# Substitutions in a nanobody against endoribonuclease YoeB

Our target is endoribonuclease YoeB from Cyanophyceae.

Target sequence: MGKKKKPPKLDPPPIQVRVPGFSSRFKEDLGWWYKTDPAKVDKIFDLVTAAIADPFQGIGKPEPLKYLGEGLWSRRIDLEHRLVYQVSHSKIDFLTCRYHYE

Starting nanobody, numbered sequentially along the chain: QVQLQESGGGLVQAGGSLRLSCAASGFTSSINRAGWYRQAPGKEREFVAAIFVGDFLFYADSVKGRFTISRDNAKNTVYLQMNSLKPEDTAVYYCAAYNATPRSYSKYWGQGTQVTVSS

Structure prediction before any mutation:
């Protein structure tokens, strides 16, 4: 018992149940997809569903957007377009689903 | 065994209303997303409405303002309230439910319920 106490390093965080939020811009982008290429609406829904279940792994090649802000992530819709969302401890906020951020 | 059972379809006059139900059973974890799709004879299945955990709703433009998707988590049931029905709403309506975990992504469909709107 002679060791200096540090909290043990935690295993990867447990699966969080996060409250999803949807920005007005995300809703506008979905409307555009519905009018332009409705098949992409279902793909975007699949990406959203997967991101709620695990924001950091799964379909669409999830990537952190370190340059753009804390907790920002993207998943690929296609070559030109990304789903962008922000992850916090208790929330996942879907921000846009059109265009490509650097 | 996961099952989705639609009910509430039928014949209705234009301007009328119907409420569709989709009862889900056999799920071992929560349903992240549910939706309604429809298929008219000779046409491809098309999106109608979706509901996500957290109560985000999205509608096809052709049904906005007339249809309302909702859910009752206690009954494990998803609803589609259809008002101001038009003949072009005639189709088989399918419920879809989605279960996603970090390891898996599963989609389930019901067998469909016929909605027929007469002029």
């Amino acid at each position: 018992m002679g060791k200096k106490k540090k909290p043990p390093k935690l295993d990867p965080p447990p699966i969080q149940v996060r409250v999803p939020g949807f920005s007005s811009r995300f809703k506008e982008d979905l409307g555009w997809w519905y009018k332009t290429d409705p098949a992409k609406v279902d793909k975007i829904f699949d990406l959203v569903t997967a991101a709620i279940a695990d924001p950091f792994q799964g379909i669409g090649k999830p990537e952190p957007l370190k340059y753009l802000g804390e907790g920002l992530w993207s998943r690929r819709i296609d070559l030109e377009h990304r789903l962008v969302y922000q992850v916090s401890h208790s929330k996942i906020d879907f921000l846009t689903c059109r265009y490509h951020y650097e | 065994q996961v099952q989705l059972q639609e009910s509430g379809g039928g014949l209705v006059q234009a301007g009328g209303s119907l409420r569709l139900s989709c009862a889900a059973s056999g799920f071992t974890s929560s349903i992240n997303r549910a939706g309604w799709y429809r298929q008219a004879p000779g046409k491809e299945r098309e999106f109608v409405a979706a509901i996500f955990v957290g109560d985000f709703l999205f509608y096809a433009d052709s049904v906005k303002g007339r249809f309302t998707i909702s859910r009752d988590n206690a009954k494990n049931t998803v609803y589609l309230q259809m008002n101001s029905l038009k003949p072009e709403d005639t189709a088989v309506y399918y419920c879809a439910a989605y279960n996603a975990t970090p390891r898996s992504y599963s989609k389930y469909w019901g067998q469909g319920t016929q909605v027929t709107v007469s002029s």

Every structure and binding outcome here is a computed prediction, not a measurement.

## F52->I/Y105->K

Relative to the starting design, F52->I/Y105->K makes the predicted interaction far weaker. Beforehand, binder F52 in CDR2 rests on target F45 and V48, while Y105 in CDR3 hydrogen-bonds to target D46 and touches T49. The variant has no reliable placement, so we cannot say which ring is missed more.

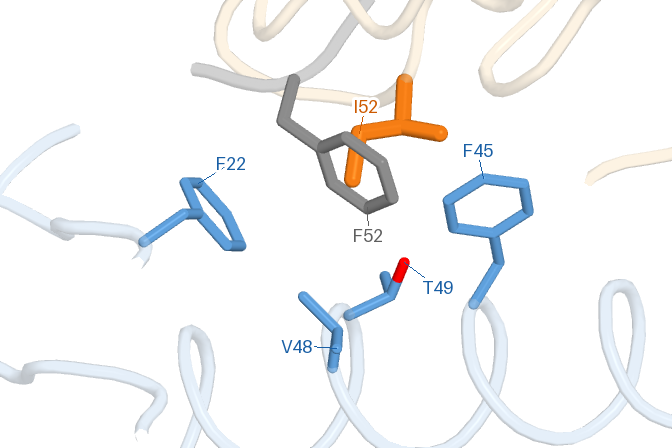
F52->I beside target F22, F45, V48 and T49, with the old side chain gray, the new one orange and the target's residues blue. The close-ups each come from a single predicted structure, whose polar contacts are dashed; some don't hold up in repeat predictions, and the text doesn't count them.

## R33->W/V53->M

With R33->W/V53->M, predicted binding deteriorates sharply. Binder R33 in CDR1 forms salt bridges with target D42 and D46, and V53 in CDR2 meets target I52. Tryptophan cannot replace that charge, which may explain the loss, but two residues change and no dependable pose emerges.

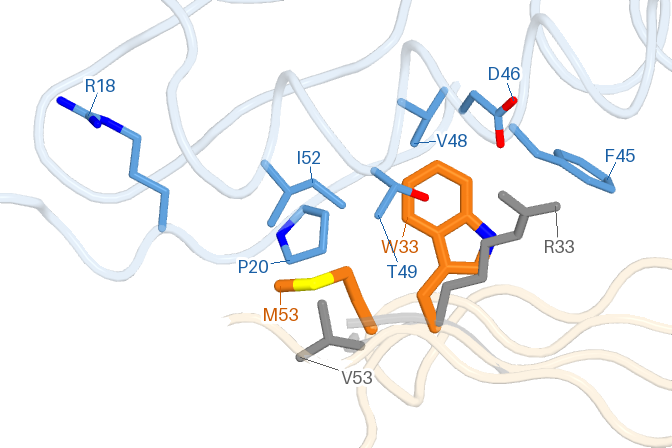
R33->W/V53->M laid onto the earlier pose, near target P20, F45, D46 and I52.

## L57->T/R103->G

If we introduce L57->T/R103->G, the target is expected to find the binder a tighter partner. Neither binder position, 57 in CDR2 or 103 in CDR3, holds a steady target contact before or after, so contacts do not explain the gain. We carry both substitutions forward as the running best.

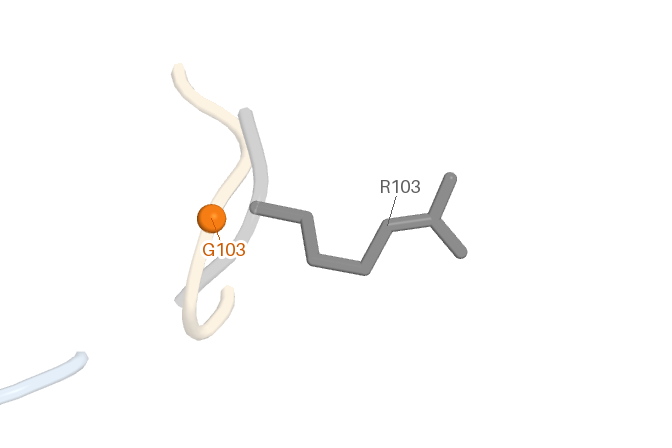
R103->G, with no target residue close enough to draw.

## G54->I/P102->K

G54->I/P102->K is modelled as far looser than the running best. In CDR2, binder position 54 only grazes the target either way. In CDR3, position 102 trades target D54 for I15, and binder V53 loses target I52. Glycine and proline both shape loops, so altered loop geometry is a possible cause.

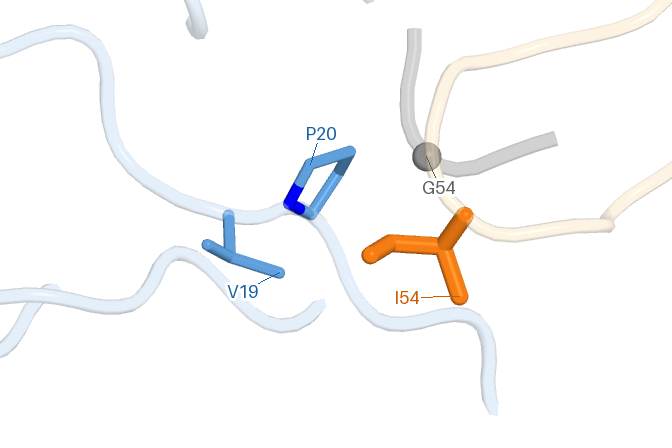
G54->I beside target V19 and P20.

## F58->Y/Y105->N

The predicted verdict on F58->Y/Y105->N is much worse binding. Binder F58 in CDR2 sits among target L30, Y34, V41 and F45. Tyrosine leaves the last two and hydrogen-bonds to the backbone of target G31. Binder N105 keeps the bond to target D46 but loses the packing. The pose shifts, and framework Y37 lets go of target D42. Perhaps the hydroxyl suits this greasy patch poorly, though it is not tested alone.

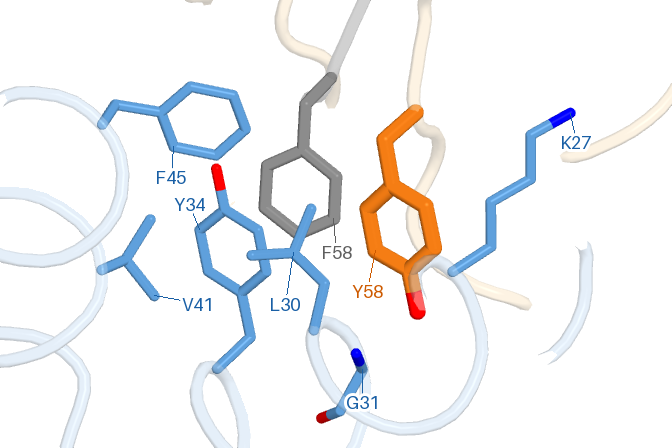
F58->Y among target L30, G31, Y34, V41 and F45.

## N32->I/S104->G

Relative to the running best, N32->I/S104->G makes the predicted interaction stronger. In CDR1, binder N32 hardly reaches target T49, whereas isoleucine lies against T49, I52 and A53. In CDR3, G104 now brushes target A53 and D54. Binder R33 gives up its salt bridge to target D42 and gains a hydrogen bond to T49. Covering a nonpolar helix surface plausibly helps, though the glycine may contribute. We keep both.

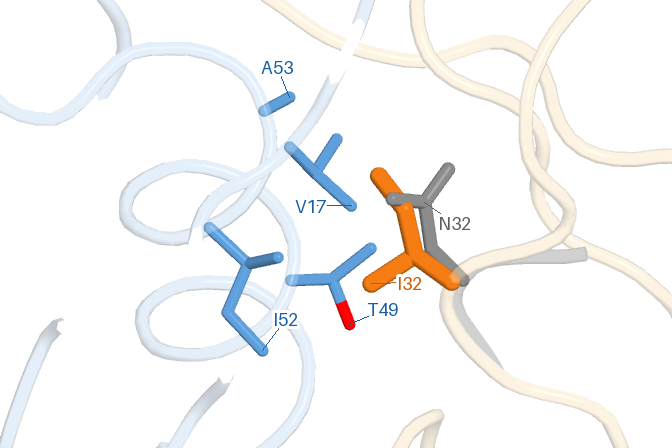
N32->I beside target V17, T49, I52 and A53.

## F52->K/Y105->E

With F52->K/Y105->E, computed binding deteriorates severely. Binder F52 contacts target F22, F45 and V48, and binder Y105 lies along target D46, T49 and A50. The variant yields no trustworthy pose. We can suspect that lysine is unwelcome among hydrophobic residues, and glutamate beside an aspartate.

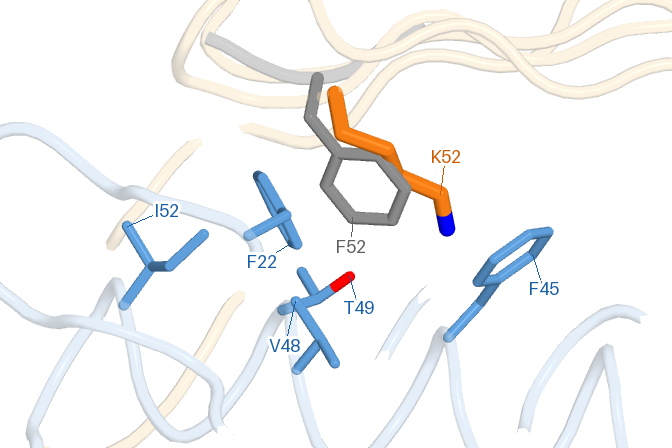
F52->K laid onto the earlier pose, near target F22, F45 and V48.

## Y98->R/Y105->K

Give the binder Y98->R/Y105->K, and it is predicted to be a far looser partner. In CDR3, position 98 exchanges packing on target T49 for salt bridges with D42 and D46, while position 105 loses all steady contact. Notice that new salt bridges do not guarantee a gain; here they may fail to repay the lost packing.

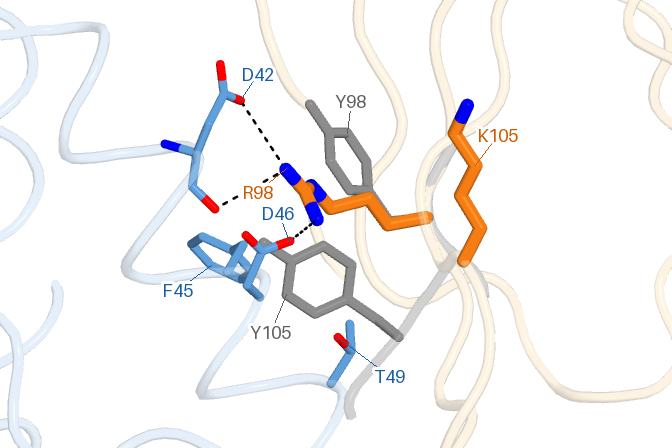
Y98->R/Y105->K near target D42, D46 and T49, with the old binder laid onto the new pose.

## R33->I/A100->W

R33->I/A100->W is modelled as looser than the running best. Binder I33 touches target F45 and V48 but cannot make arginine's bonds to D46 and T49. In CDR3, W100 reaches only target A53, as alanine does, and the pose shifts. Either lost polar bonds or added bulk could be responsible.

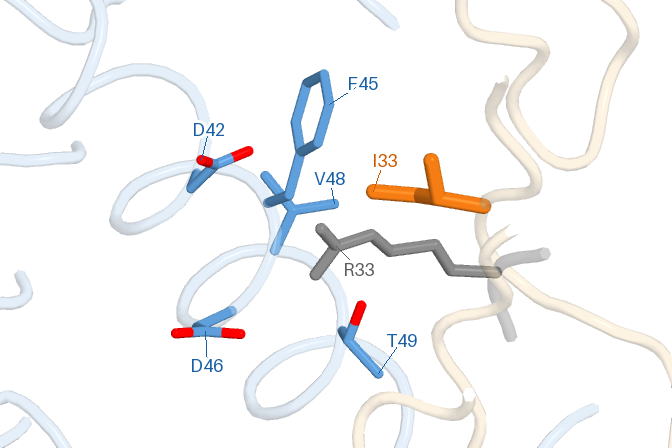
R33->I beside target F45, D46, V48 and T49.

## S29->I/R33->T

For S29->I/R33->T, the computed verdict is much worse binding. In CDR1, binder position 29 loses a faint touch on target I15. Binder T33 keeps the hydrogen bond to target T49 but loses F45 and the D46 salt bridge. This again suggests that arginine's reach and charge matter.

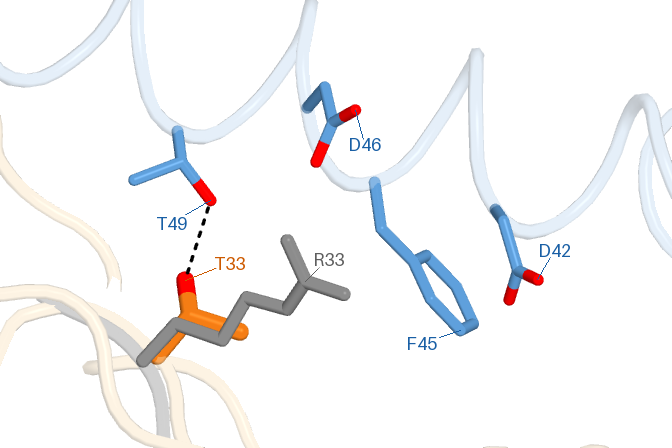
R33->T beside target D42, F45, D46 and T49.

## F52->Y/Y105->F

F52->Y/Y105->F makes the predicted interaction far weaker. Binder Y52 leaves target F22 and V48 and hydrogen-bonds to D42, while F105 retains only target D46. The pose shifts, and binder I32 loses target I52 and A53. The new hydroxyl may draw the ring toward a polar partner, though the other substitution could share the blame.

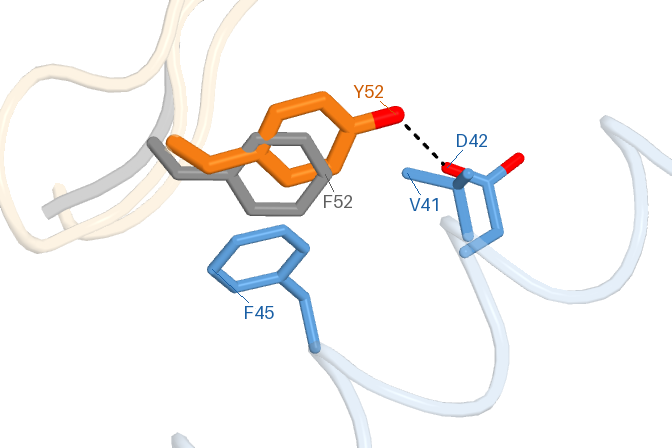
F52->Y near target V41, D42 and F45, with the old binder laid onto the new pose.

## T28->P/S30->G

With T28->P/S30->G, predicted binding stays about the same. In CDR1, binder P28 grazes target P14, and position 30 releases target V17. Binder I32 picks up V17 while leaving target I52 and A53. These trades seem to balance, and the running best stands.

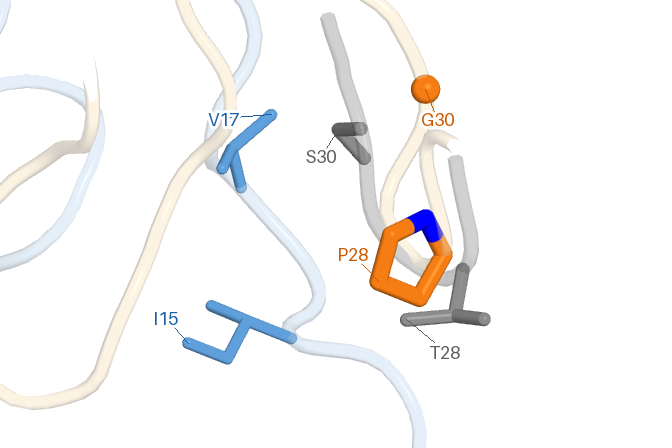
T28->P/S30->G near target I15 and V17.

## S30->G/T101->V

If we build in S30->G/T101->V, the target is expected to find an essentially unchanged partner. Binder I32 again takes over target V17 from position 30, and CDR3 position 101 only skims the target either way. Neither substitution is kept.

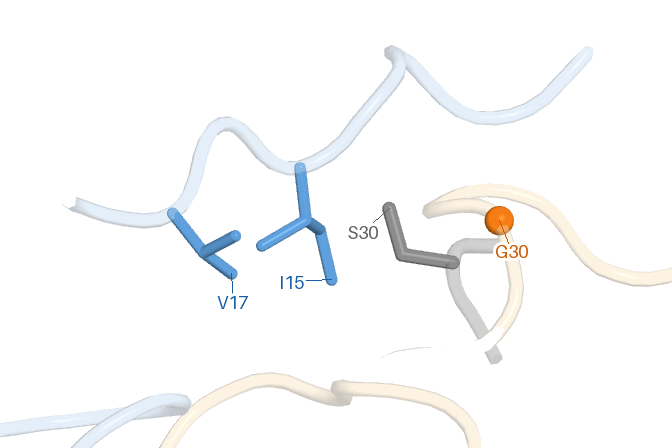
S30->G near target I15 and V17.

## S30->D/G103->K

S30->D/G103->K is modelled on par with the running best, which stays. Binder D30 brushes target I15 and Q16, leaving V17 to binder I32. Binder K103 loses glycine's faint contacts around target Q57. Both positions appear peripheral.

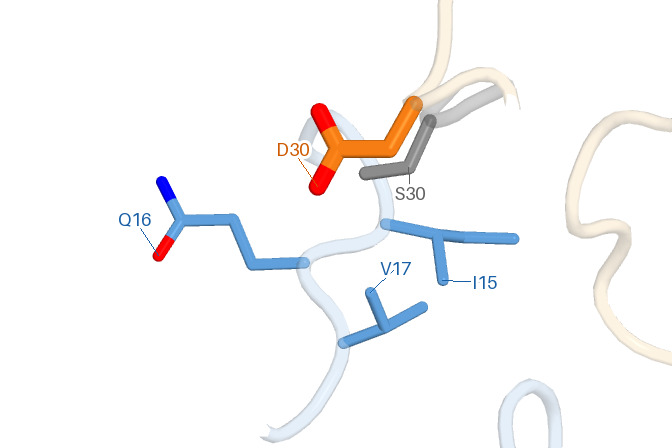
S30->D near target I15, Q16 and V17.

## F58->M/A100->Y

The predicted verdict on F58->M/A100->Y is worse binding. Binder M58 keeps target L30, Y34 and F45 but loses V41. Binder Y100 adds target I15, V17 and I52, while binder V53 loses I52. Methionine may fill the patch less well than a ring, or tyrosine may crowd its neighbors.

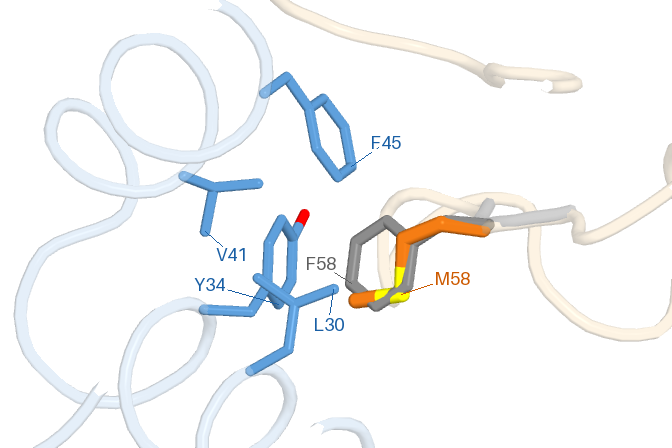
F58->M among target L30, Y34, V41 and F45.

## I32->F/G103->K

Relative to the running best, I32->F/G103->K makes the computed interaction weaker. Binder F32 keeps target T49 and I52 but swaps A53 for V17, and binder K103 has no steady contact. Since that lysine is tolerated alongside S30->D, the bulky ring is the likelier cause.

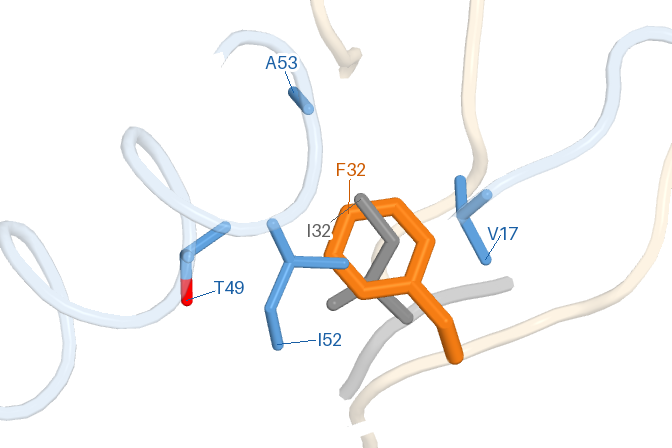
I32->F beside target V17, T49, I52 and A53.

## F56->M/Y105->S

With F56->M/Y105->S, predicted binding persists roughly unchanged. In CDR2, binder M56 holds target F22 and K27 but loses F26 and L30, and S105 in CDR3 scarcely reaches target T49. Binder R33 regains its salt bridge to target D42, perhaps compensating. Neither ring seems indispensable, but the running best retains both.

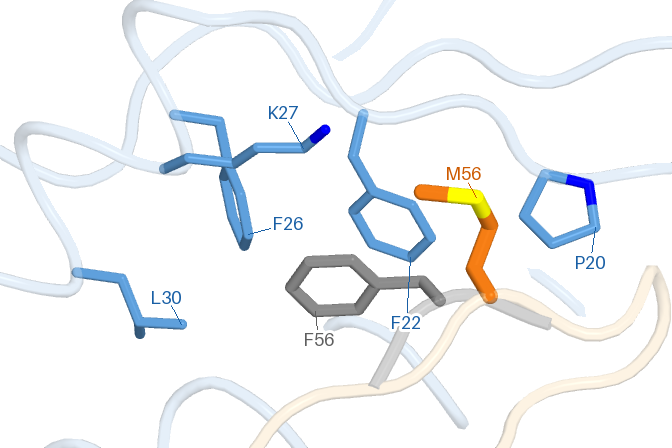
F56->M beside target F22, F26, K27 and L30.

## S29->V/Y98->H

Give the binder S29->V/Y98->H, and it is predicted to be about as tight a partner. Binder V29 loses a glancing contact with target I15, and H98 rests on target T49 as tyrosine does, suggesting a smaller ring suffices. We keep neither.

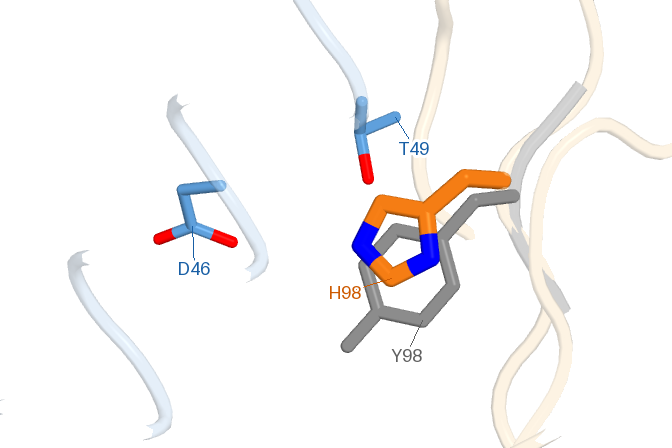
Y98->H beside target D46 and T49.

## What this target wants from a binder

The best design carries N32->I/L57->T/R103->G/S104->G. It is predicted to bind far better than the start, with a confidently modelled interface.

Final sequence: QVQLQESGGGLVQAGGSLRLSCAASGFTSSIIRAGWYRQAPGKEREFVAAIFVGDFTFYADSVKGRFTISRDNAKNTVYLQMNSLKPEDTAVYYCAAYNATPGGYSKYWGQGTQVTVSS

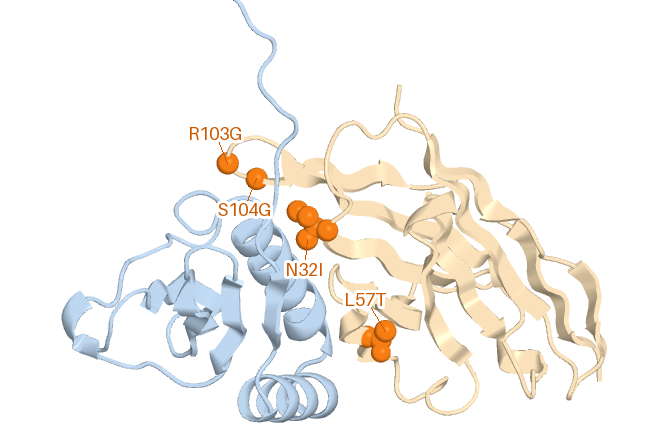
The whole final complex, target pale blue and binder pale orange, with side chains that differ from the start as orange spheres.

Because substitutions come in pairs, our lessons about single positions are inferences. The predictions favor phenylalanines at binder positions 52 and 58, covering the hydrophobic surface around target F45 alongside F47, A50 and F56 of the binder. They favor arginine at 33, pairing with target D46, and a branched aliphatic residue at 32, against target T49, I52 and A53. Framework Y37 adds a hydrogen bond to target D42.

Binder position 30 tolerates change, and methionine at 56, histidine at 98 and serine at 105 are accommodated, although every other replacement at 105 comes in a much poorer variant. The predictions argue against adding hydroxyls at 52 or 58, putting charge at 52, replacing R33 or enlarging I32, even when the variant gains new contacts.